# Mutants of a minibinder against arsenate reductase ArsC

Target, arsenate reductase ArsC from Bacillota: MKKIAFICTHNSCRSQISEALAKLYNKGEFKIFSAGTHLKNEINPDAIRLMKEIYNIDMSKSQKPKLIEDIGKVDYVVSMGCGVVCPSMDYNYEYIEWSIDDPSGKDDSYFKKIISELDSKIRNFLDSI

Starting design, a 63-residue minibinder: GLAERLARMTSIELILLADRDERMDEPVRAEIRRRLAAGTEKLRKFYRNVLKILDEIARRRNQ

Folding the sequences together gives this model.
Amino acid sequence: MKKIAFICTHNSCRSQISEALAKLYNKGEFKIFSAGTHLKNEINPDAIRLMKEIYNIDMSKSQKPKLIEDIGKVDYVVSMGCGVVCPSMDYNYEYIEWSIDDPSGKDDSYFKKIISELDSKIRNFLDSI
Amino acid sequence: GLAERLARMTSIELILLADRDERMDEPVRAEIRRRLAAGTEKLRKFYRNVLKILDEIARRRNQ
Repeated sequence: MKKIAFICTHNSCRSQISEALAKLYNKGEFKIFSAGTHLKNEINPDAIRLMKEIYNIDMSKSQKPKLIEDIGKVDYVVSMGCGVVCPSMDYNYEYIEWSIDDPSGKDDSYFKKIISELDSKIRNFLDSI
Repeated sequence: GLAERLARMTSIELILLADRDERMDEPVRAEIRRRLAAGTEKLRKFYRNVLKILDEIARRRNQ
């Protein structure tokens, strides 16, 4: 079973949303993780609220901020643009970079725009692999 | 055509379209129902929630 990791700096917003959306669209072919390099204590509260309202997904029940070291070896690494670059590892994996703005601290309209962008990219990505 | 355009949109984009233009309510609902019919159990639960959101939008228009 192929493993996918979504990475951003804090693993509190974009990568957590990506984990949830990828799990939603996953047809059982993949194992889905997310992680960060410099954790925050919690998943972004606006991300939790909006994902519950729109997608009926409660990320606070099933997900938490994790370090890259905690998720082990994966087949695909998807980096969420600004400030996050996965270091070279001692095994083969496919590296993909998405330029996705950080919606933290922005209003709901902007936040939803970013969630929608992630939704589209994840559906296309899962179909392509 | 309209159906092909809607099929390419995310659920958030569809919700916003229906919110901005009441004439789009039924076309958007039709697209969500098509996705619901083809979805996994998890996706069906999600698409039912989208229909509830559309109901709420329509209800607010009548206030």

The site was a largely helical surface of the target, with hydrophobic side chains (Leu24, Tyr25, Ile54, Tyr55, Ile115) beside more polar ones (Asn56, Lys112, Lys113, Ser116, Asp119, Ser120). In the starting design, the binder's Thr10, in a loop, hydrogen-bonded to target Ser116 and lay against Asp119 and Ser120, while Ile12 reached the site from helix 2. Binder helix 4 contributed Lys42, Leu43, Phe46 and Asn49.

All structures and binding outcomes here came from computational prediction, not from measurement. Each mutant was made from, and compared with, the parent, meaning the best design up to that point. Mutations always refer to the binder.

## 1. I12S

In a word, the prediction for I12S was worse, and by a wide margin. In the parent, Ile12 of helix 2 nestled among target Ile54, Tyr55, Ile115 and Ser116. The serine mutant could not be placed reliably on the target. A small polar side chain probably left this mostly hydrophobic patch uncovered, and the mutation was dropped.

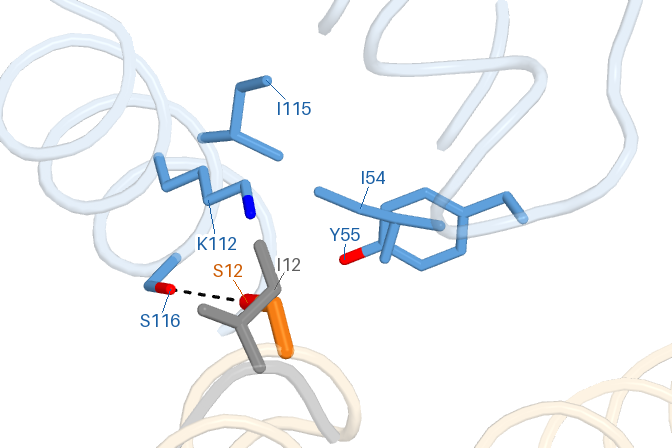
I12S near target Ile54, Tyr55, Ile115 and Ser116, with the old side chain in gray, the new one in orange and target residues in blue. Each close-up shows one of several predicted models, with close polar atoms joined by dashes; only those that persist from model to model count as bonds in the text.

## 2. I12V, K42P and I53V

In the I12V, K42P and I53V mutant, predicted recognition of the target was far poorer than in the parent. The valines shortened Ile12 and helix 4's Ile53, which had grazed target Glu53 and Ile54. Proline replaced the lysine that hydrogen-bonded to the backbone of target Lys23. No dependable complex emerged, so no single mutation could be blamed, and the parent was kept.

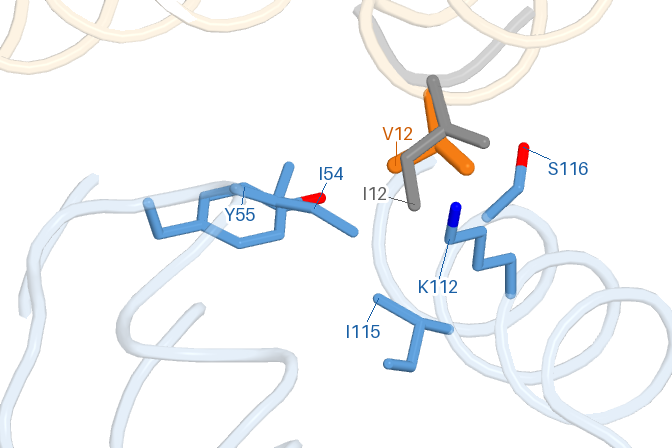
I12V with target Ile54, Tyr55, Lys112, Ile115 and Ser116.

## 3. K45S and V50L

Introducing K45S and V50L lowered predicted binding sharply. On helix 4, Lys45 had brushed target Asn56, whereas Ser45 made no consistent contact. Leu50 just reached target Ile54, which Val50 had not. The binder's Asn49 also stopped resting against target Asn56, so lost support around that loop residue may have outweighed the small gain. The pair was discarded.

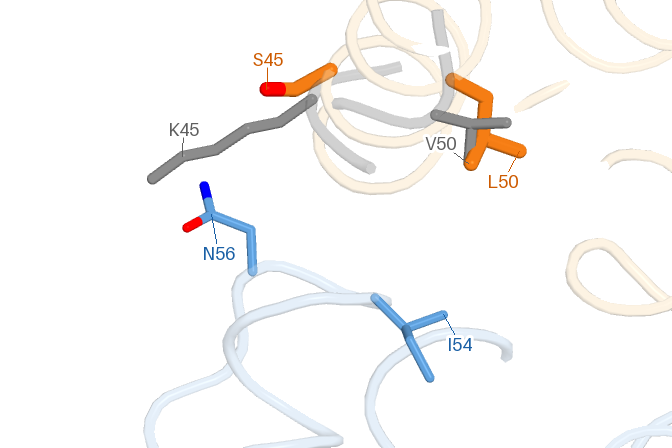
V50L and K45S with target Ile54 and Asn56.

## 4. K42F and I53K

Incorporating K42F and I53K greatly reduced computed affinity, and the mutant's position on the target was uncertain. Phenylalanine could not donate Lys42's hydrogen bond to the target Lys23 backbone, and Lys53 brought a charge to a position that had skimmed target Glu53 and Ile54. Their effects could not be separated, and neither was retained.

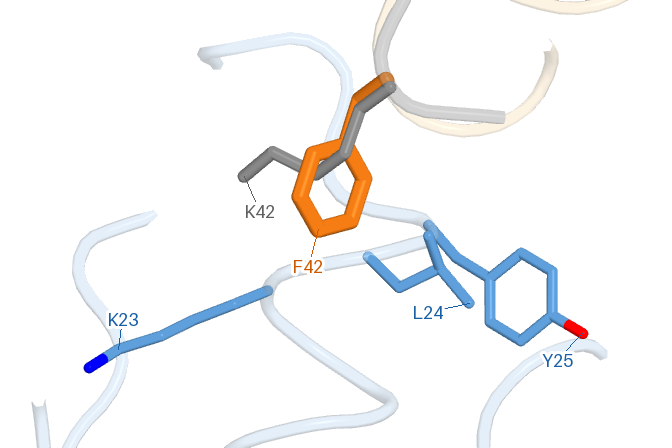
K42F, laid onto the parent's pose, with target Lys23, Leu24 and Tyr25.

## 5. I12Q

The binder with I12Q was a much weaker predicted hit than the parent, with no credible docked arrangement. Glutamine is longer than serine, but its polar amide was presumably just as poor a replacement for Ile12 against target Ile54, Tyr55 and Ile115. Burying an amide is costly unless it finds hydrogen-bond partners. Ile12 stayed.

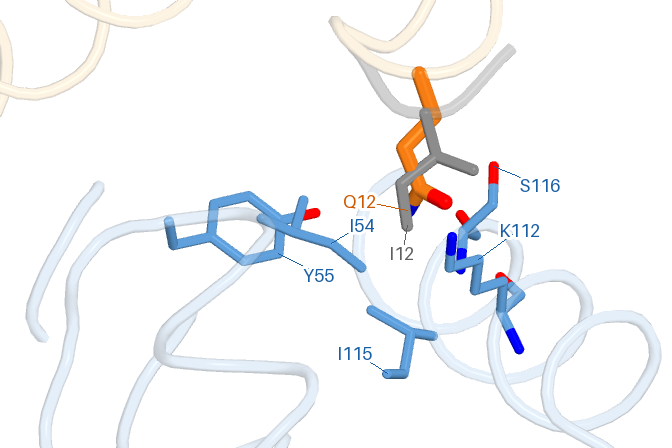
I12Q beside target Ile54, Tyr55, Ile115 and Ser116.

## 6. E13Q, L43Y and F46I

E13Q, L43Y and F46I together were expected to weaken binding severely. Tyr43 kept the old contacts with target Leu24 and Tyr25, and Ile46 those with Leu24 and Tyr55. Gln13, on helix 2, grazed target Ser120 as well as Ser116.

The larger changes came elsewhere. The binder's Thr10 lost its hydrogen bond to target Ser116 and its contact with Ser120, and Ile12 left target Ile54. Ile12 and Leu16 now met target Lys112, and Lys42 bonded to the target Leu24 backbone. This suggested that the binder had shifted into a poorer fit, and the set was dropped.

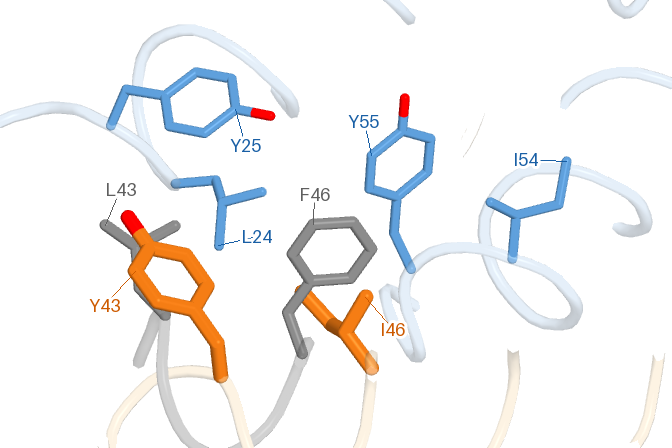
F46I and L43Y with target Leu24, Tyr25, Ile54 and Tyr55.

## 7. I15M and L43I

The short verdict on I15M with L43I was a far worse prediction. Ile15 of helix 2 had only skimmed target Ile54, while Leu43 had sat against target Leu24 and Tyr25. The mutant found no well-defined placement. Isoleucine branches closer to the backbone than leucine and may have fitted badly, though the methionine could also have been responsible. Neither was kept.

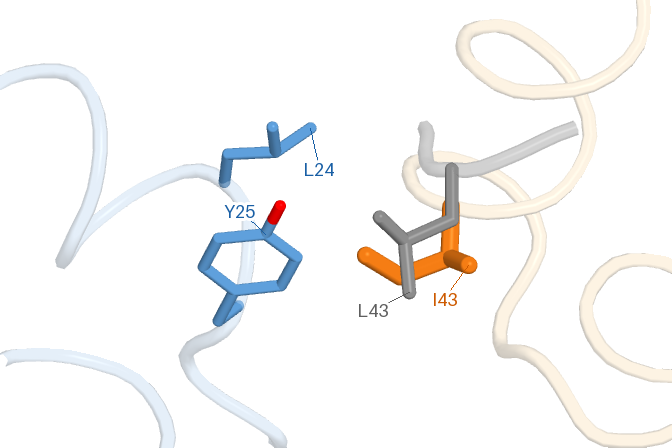
L43I with target Leu24 and Tyr25.

## 8. I12Y

With I12Y, modelled recognition of the target fell far below the parent's, and no trustworthy complex formed. Tyrosine offered plenty of nonpolar surface, but its rigid ring and hydroxyl were probably too bulky for the space Ile12 occupied among target Ile54, Tyr55, Ile115 and Ser116. The parent stood.

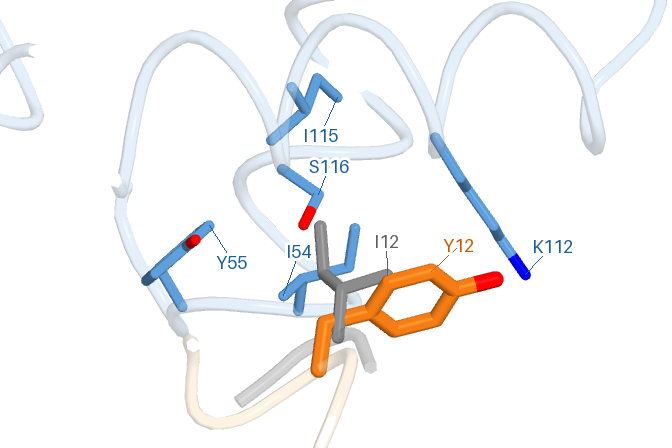
I12Y among target Ile54, Tyr55, Ile115 and Ser116.

## 9. I12F, K42N and L43F

Introducing I12F, K42N and L43F cut predicted binding steeply and left the binding mode unresolved. Rings replaced the aliphatic side chains facing target Ile54 and Tyr55 (position 12) and Leu24 and Tyr25 (position 43), while Asn42 shortened the side chain that had reached the target Lys23 backbone. Crowding at position 12 would agree with I12Y, but was not isolated here. All three were set aside.

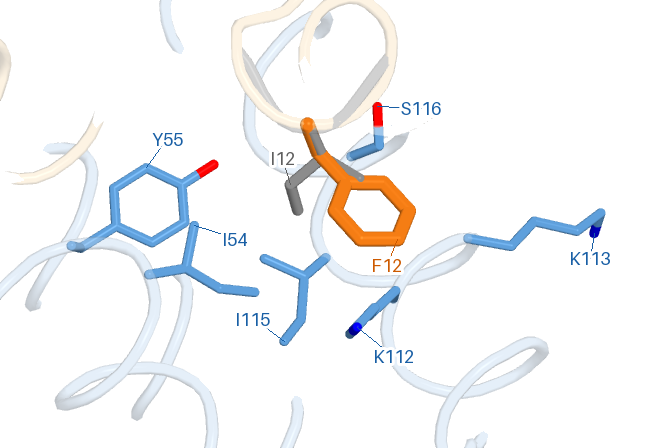
I12F, laid onto the parent's pose, with target Ile54, Tyr55, Lys112, Ile115 and Ser116.

## 10. L43F, F46W and I53M

Incorporating L43F, F46W and I53M brought a large drop in predicted affinity, with no reliable placement. Leu43 and Phe46 had shared target Leu24, flanked by Tyr25 and Tyr55, so enlarging both may have overfilled that part of the interface. The effect of Met53, at a position previously in light contact with target Glu53 and Ile54, was unknown. The parent was unchanged.

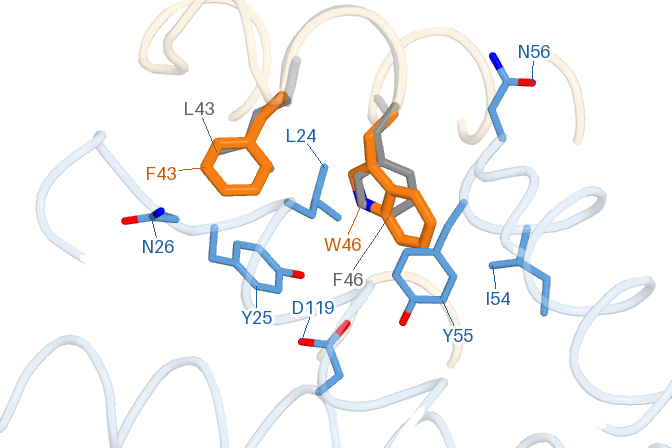
F46W and L43F, laid onto the parent's pose, with target Leu24, Tyr25, Ile54 and Tyr55.

## 11. E13K and L43I

The binder with E13K and L43I was a far weaker computed hit than the parent and could not be docked convincingly. Glu13 had lightly touched target Ser116, and lysine reversed its charge near target Lys112 and Lys113, possibly causing repulsion. L43I again altered the contact with target Leu24 and Tyr25, and again was not tested alone. Both were dropped.

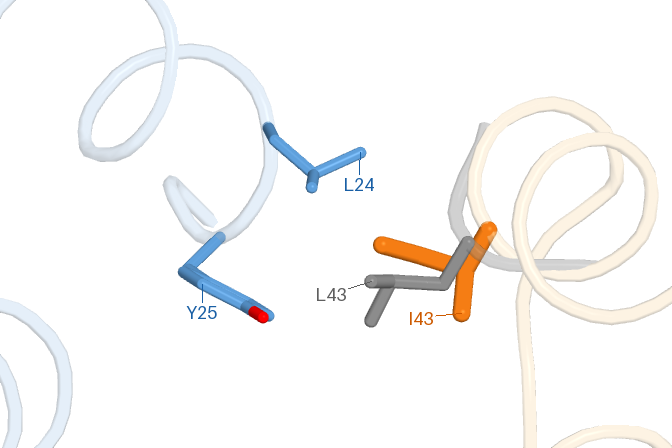
L43I beside target Leu24 and Tyr25.

## 12. K42I

K42I was expected to weaken binding greatly. Lys42's hydrogen bond to the target Lys23 backbone gave way to a glancing contact between Ile42 and target Leu24. Isoleucine apparently offered little in exchange, although these contacts alone did not account for so large a drop. The mutation was not kept.

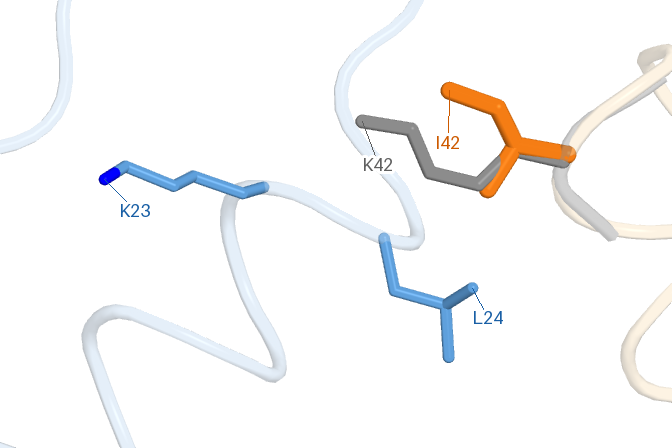
K42I with target Lys23 and Leu24.

## 13. K42P

In a word, the prediction for K42P was better. Like isoleucine, proline gave up the hydrogen bond to target Lys23, which was therefore dispensable, but its compact ring settled against target Leu24. The sequence suggested that position 42 lay near the start of helix 4, where proline can steady a helix instead of breaking it. K42P had been part of mutant 2, so that result had concealed a useful mutation. This mutant became the parent.

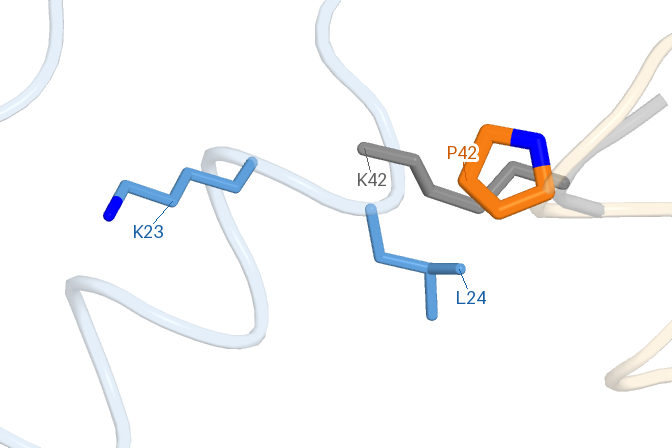
K42P with target Lys23 and Leu24.

## 14. E13D and M24Y

In the E13D and M24Y mutant, predicted recognition improved over the parent. Where Glu13 had only brushed target Ser116, the shorter Asp13 hydrogen-bonded to it while keeping the negative charge. The binder's position 24, on helix 3, had no lasting target contact as either methionine or tyrosine. The new bond was a plausible explanation, but an indirect effect of Tyr24 could not be excluded. Both were carried forward.

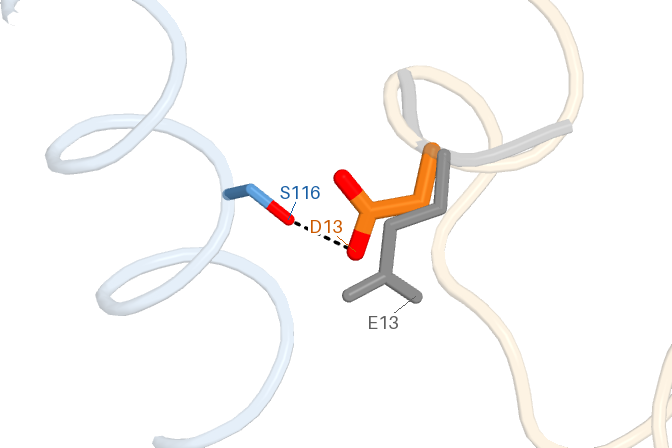
E13D with target Ser116.

## 15. R8H and P42D

Introducing R8H and P42D left predicted binding about the same. His8 on helix 1 grazed target Arg123, as Arg8 had, and Asp42 touched target Leu24 more lightly than proline. Aspartate also suits the start of a helix, which might explain why it was tolerated where isoleucine was not. Alternatively, removing a positive charge near target Arg123 may have offset a loss. The parent was retained.

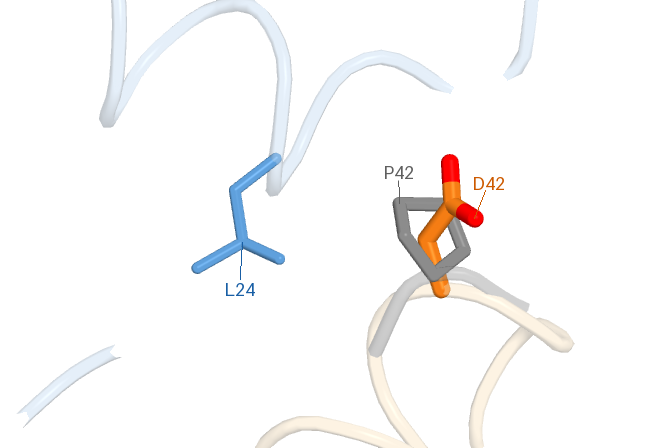
P42D with target Leu24.

## 16. F46L

Incorporating F46L did not appreciably alter computed affinity. In this parent, Phe46 lay against target Leu24, Ile54 and Tyr55. Leu46 kept only Tyr55, while the binder's Lys45 gained contact with target Asn56, perhaps compensating. An aromatic ring thus appeared unnecessary here, but with no gain from the change, Phe46 stayed.

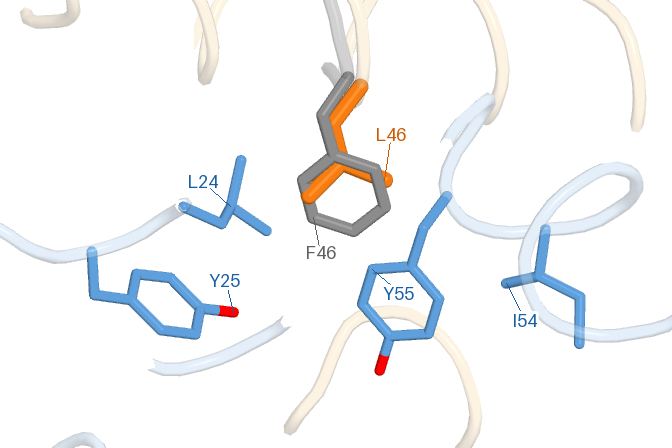
F46L with target Leu24, Tyr25, Ile54 and Tyr55.

## 17. D13R

The binder with D13R was a much weaker predicted hit than the parent, and no convincing complex was obtained. Arginine replaced the carboxylate that hydrogen-bonded to target Ser116 with a long, positive side chain near target Lys112 and Lys113. Both the lost bond and charge repulsion may have contributed, consistent with the E13K-containing mutant. Asp13 was kept.

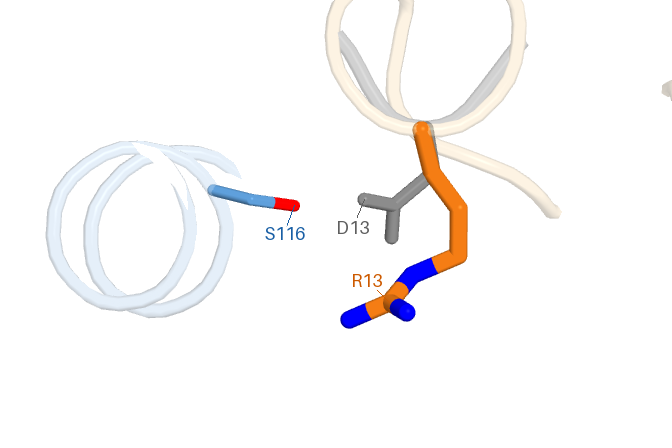
D13R with target Ser116.

## 18. I12V, L16M and I53V

I12V, L16M and I53V together were expected to improve binding. Val12 held on to target Ile54, Tyr55 and Ser116 and exchanged Ile115 for Lys112. Leu16 on helix 2 had made no persistent contact, but Met16 lay along target Lys112 and Lys113, whose nonpolar stems can suit a flexible methionine. Val53 still grazed target Glu53 but no longer Ile54.

Both valines had appeared with Pro42 in mutant 2, which fared far worse without Asp13, Met16 and Tyr24. Their value therefore seemed to depend on context, and no single mutation could be credited. All three entered the parent.

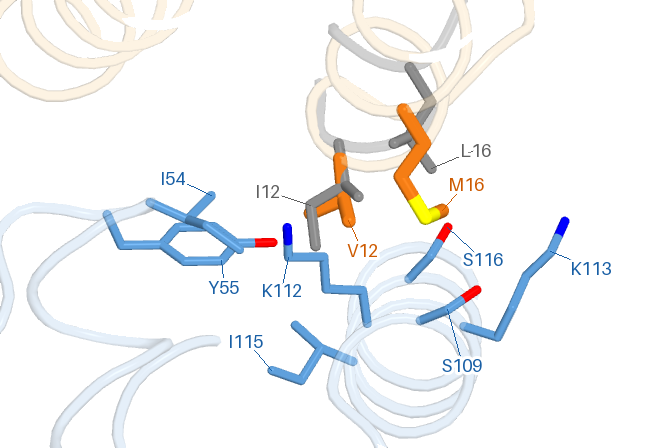
I12V and L16M with target Ile54, Tyr55, Lys112, Lys113 and Ser116.

## 19. L43F and V53Y

Summed up briefly, the prediction for L43F with V53Y was far worse. Phenylalanine replaced the leucine against target Leu24 and Tyr25, and tyrosine added bulk where Val53 had skimmed target Glu53. The mutant had no dependable position on the target. Either ring might have crowded the interface, and both were discarded.

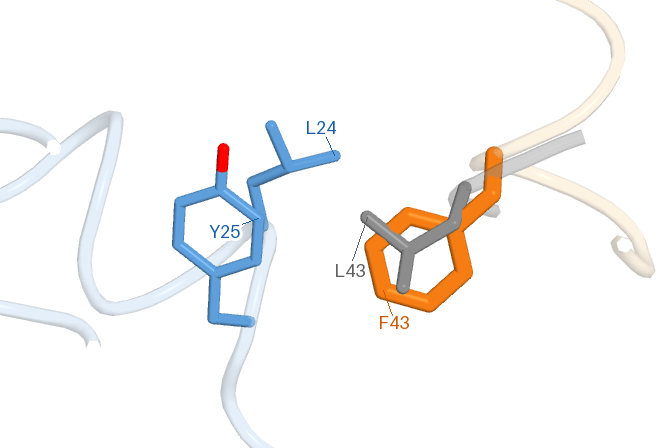
L43F with target Leu24 and Tyr25.

## Final design

Mutant 18 was the best overall, with a confidently modelled interface and far better predicted binding than the starting design. It carried I12V, E13D, L16M, M24Y, K42P and I53V.

Final sequence: GLAERLARMTSVDLIMLADRDERYDEPVRAEIRRRLAAGTEPLRKFYRNVLKVLDEIARRRNQ

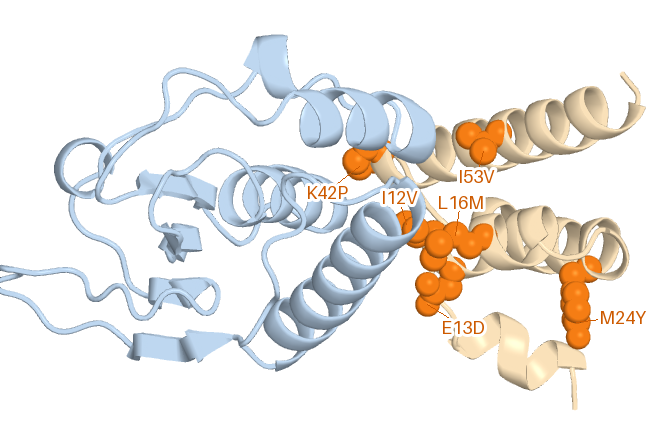
The final complex, with the target in pale blue, the binder in pale orange and side chains that differ from the start as orange spheres.

## What the target wanted from a binder

Around helix 2, the predictions favored a compact, branched aliphatic residue at binder position 12 against target Ile54 and Tyr55: isoleucine, or valine in the final context. The best design also hydrogen-bonded to target Ser116 through Thr10 and Asp13, and laid Met16 along target Lys112 and Lys113.

On helix 4, they favored proline at position 42 against target Leu24, leucine at 43 against Leu24 and Tyr25, and phenylalanine or leucine at 46 against Tyr55. Asn49, never mutated, hydrogen-bonded to the backbone of target Glu53 and Ile54 and rested against Asn56.

The predictions argued against polar or aromatic residues at position 12, a positive charge at 13 and isoleucine at 42. Replacing Leu43 was also best avoided, though on weaker evidence: every mutant that did so fared far worse, but each carried other mutations too.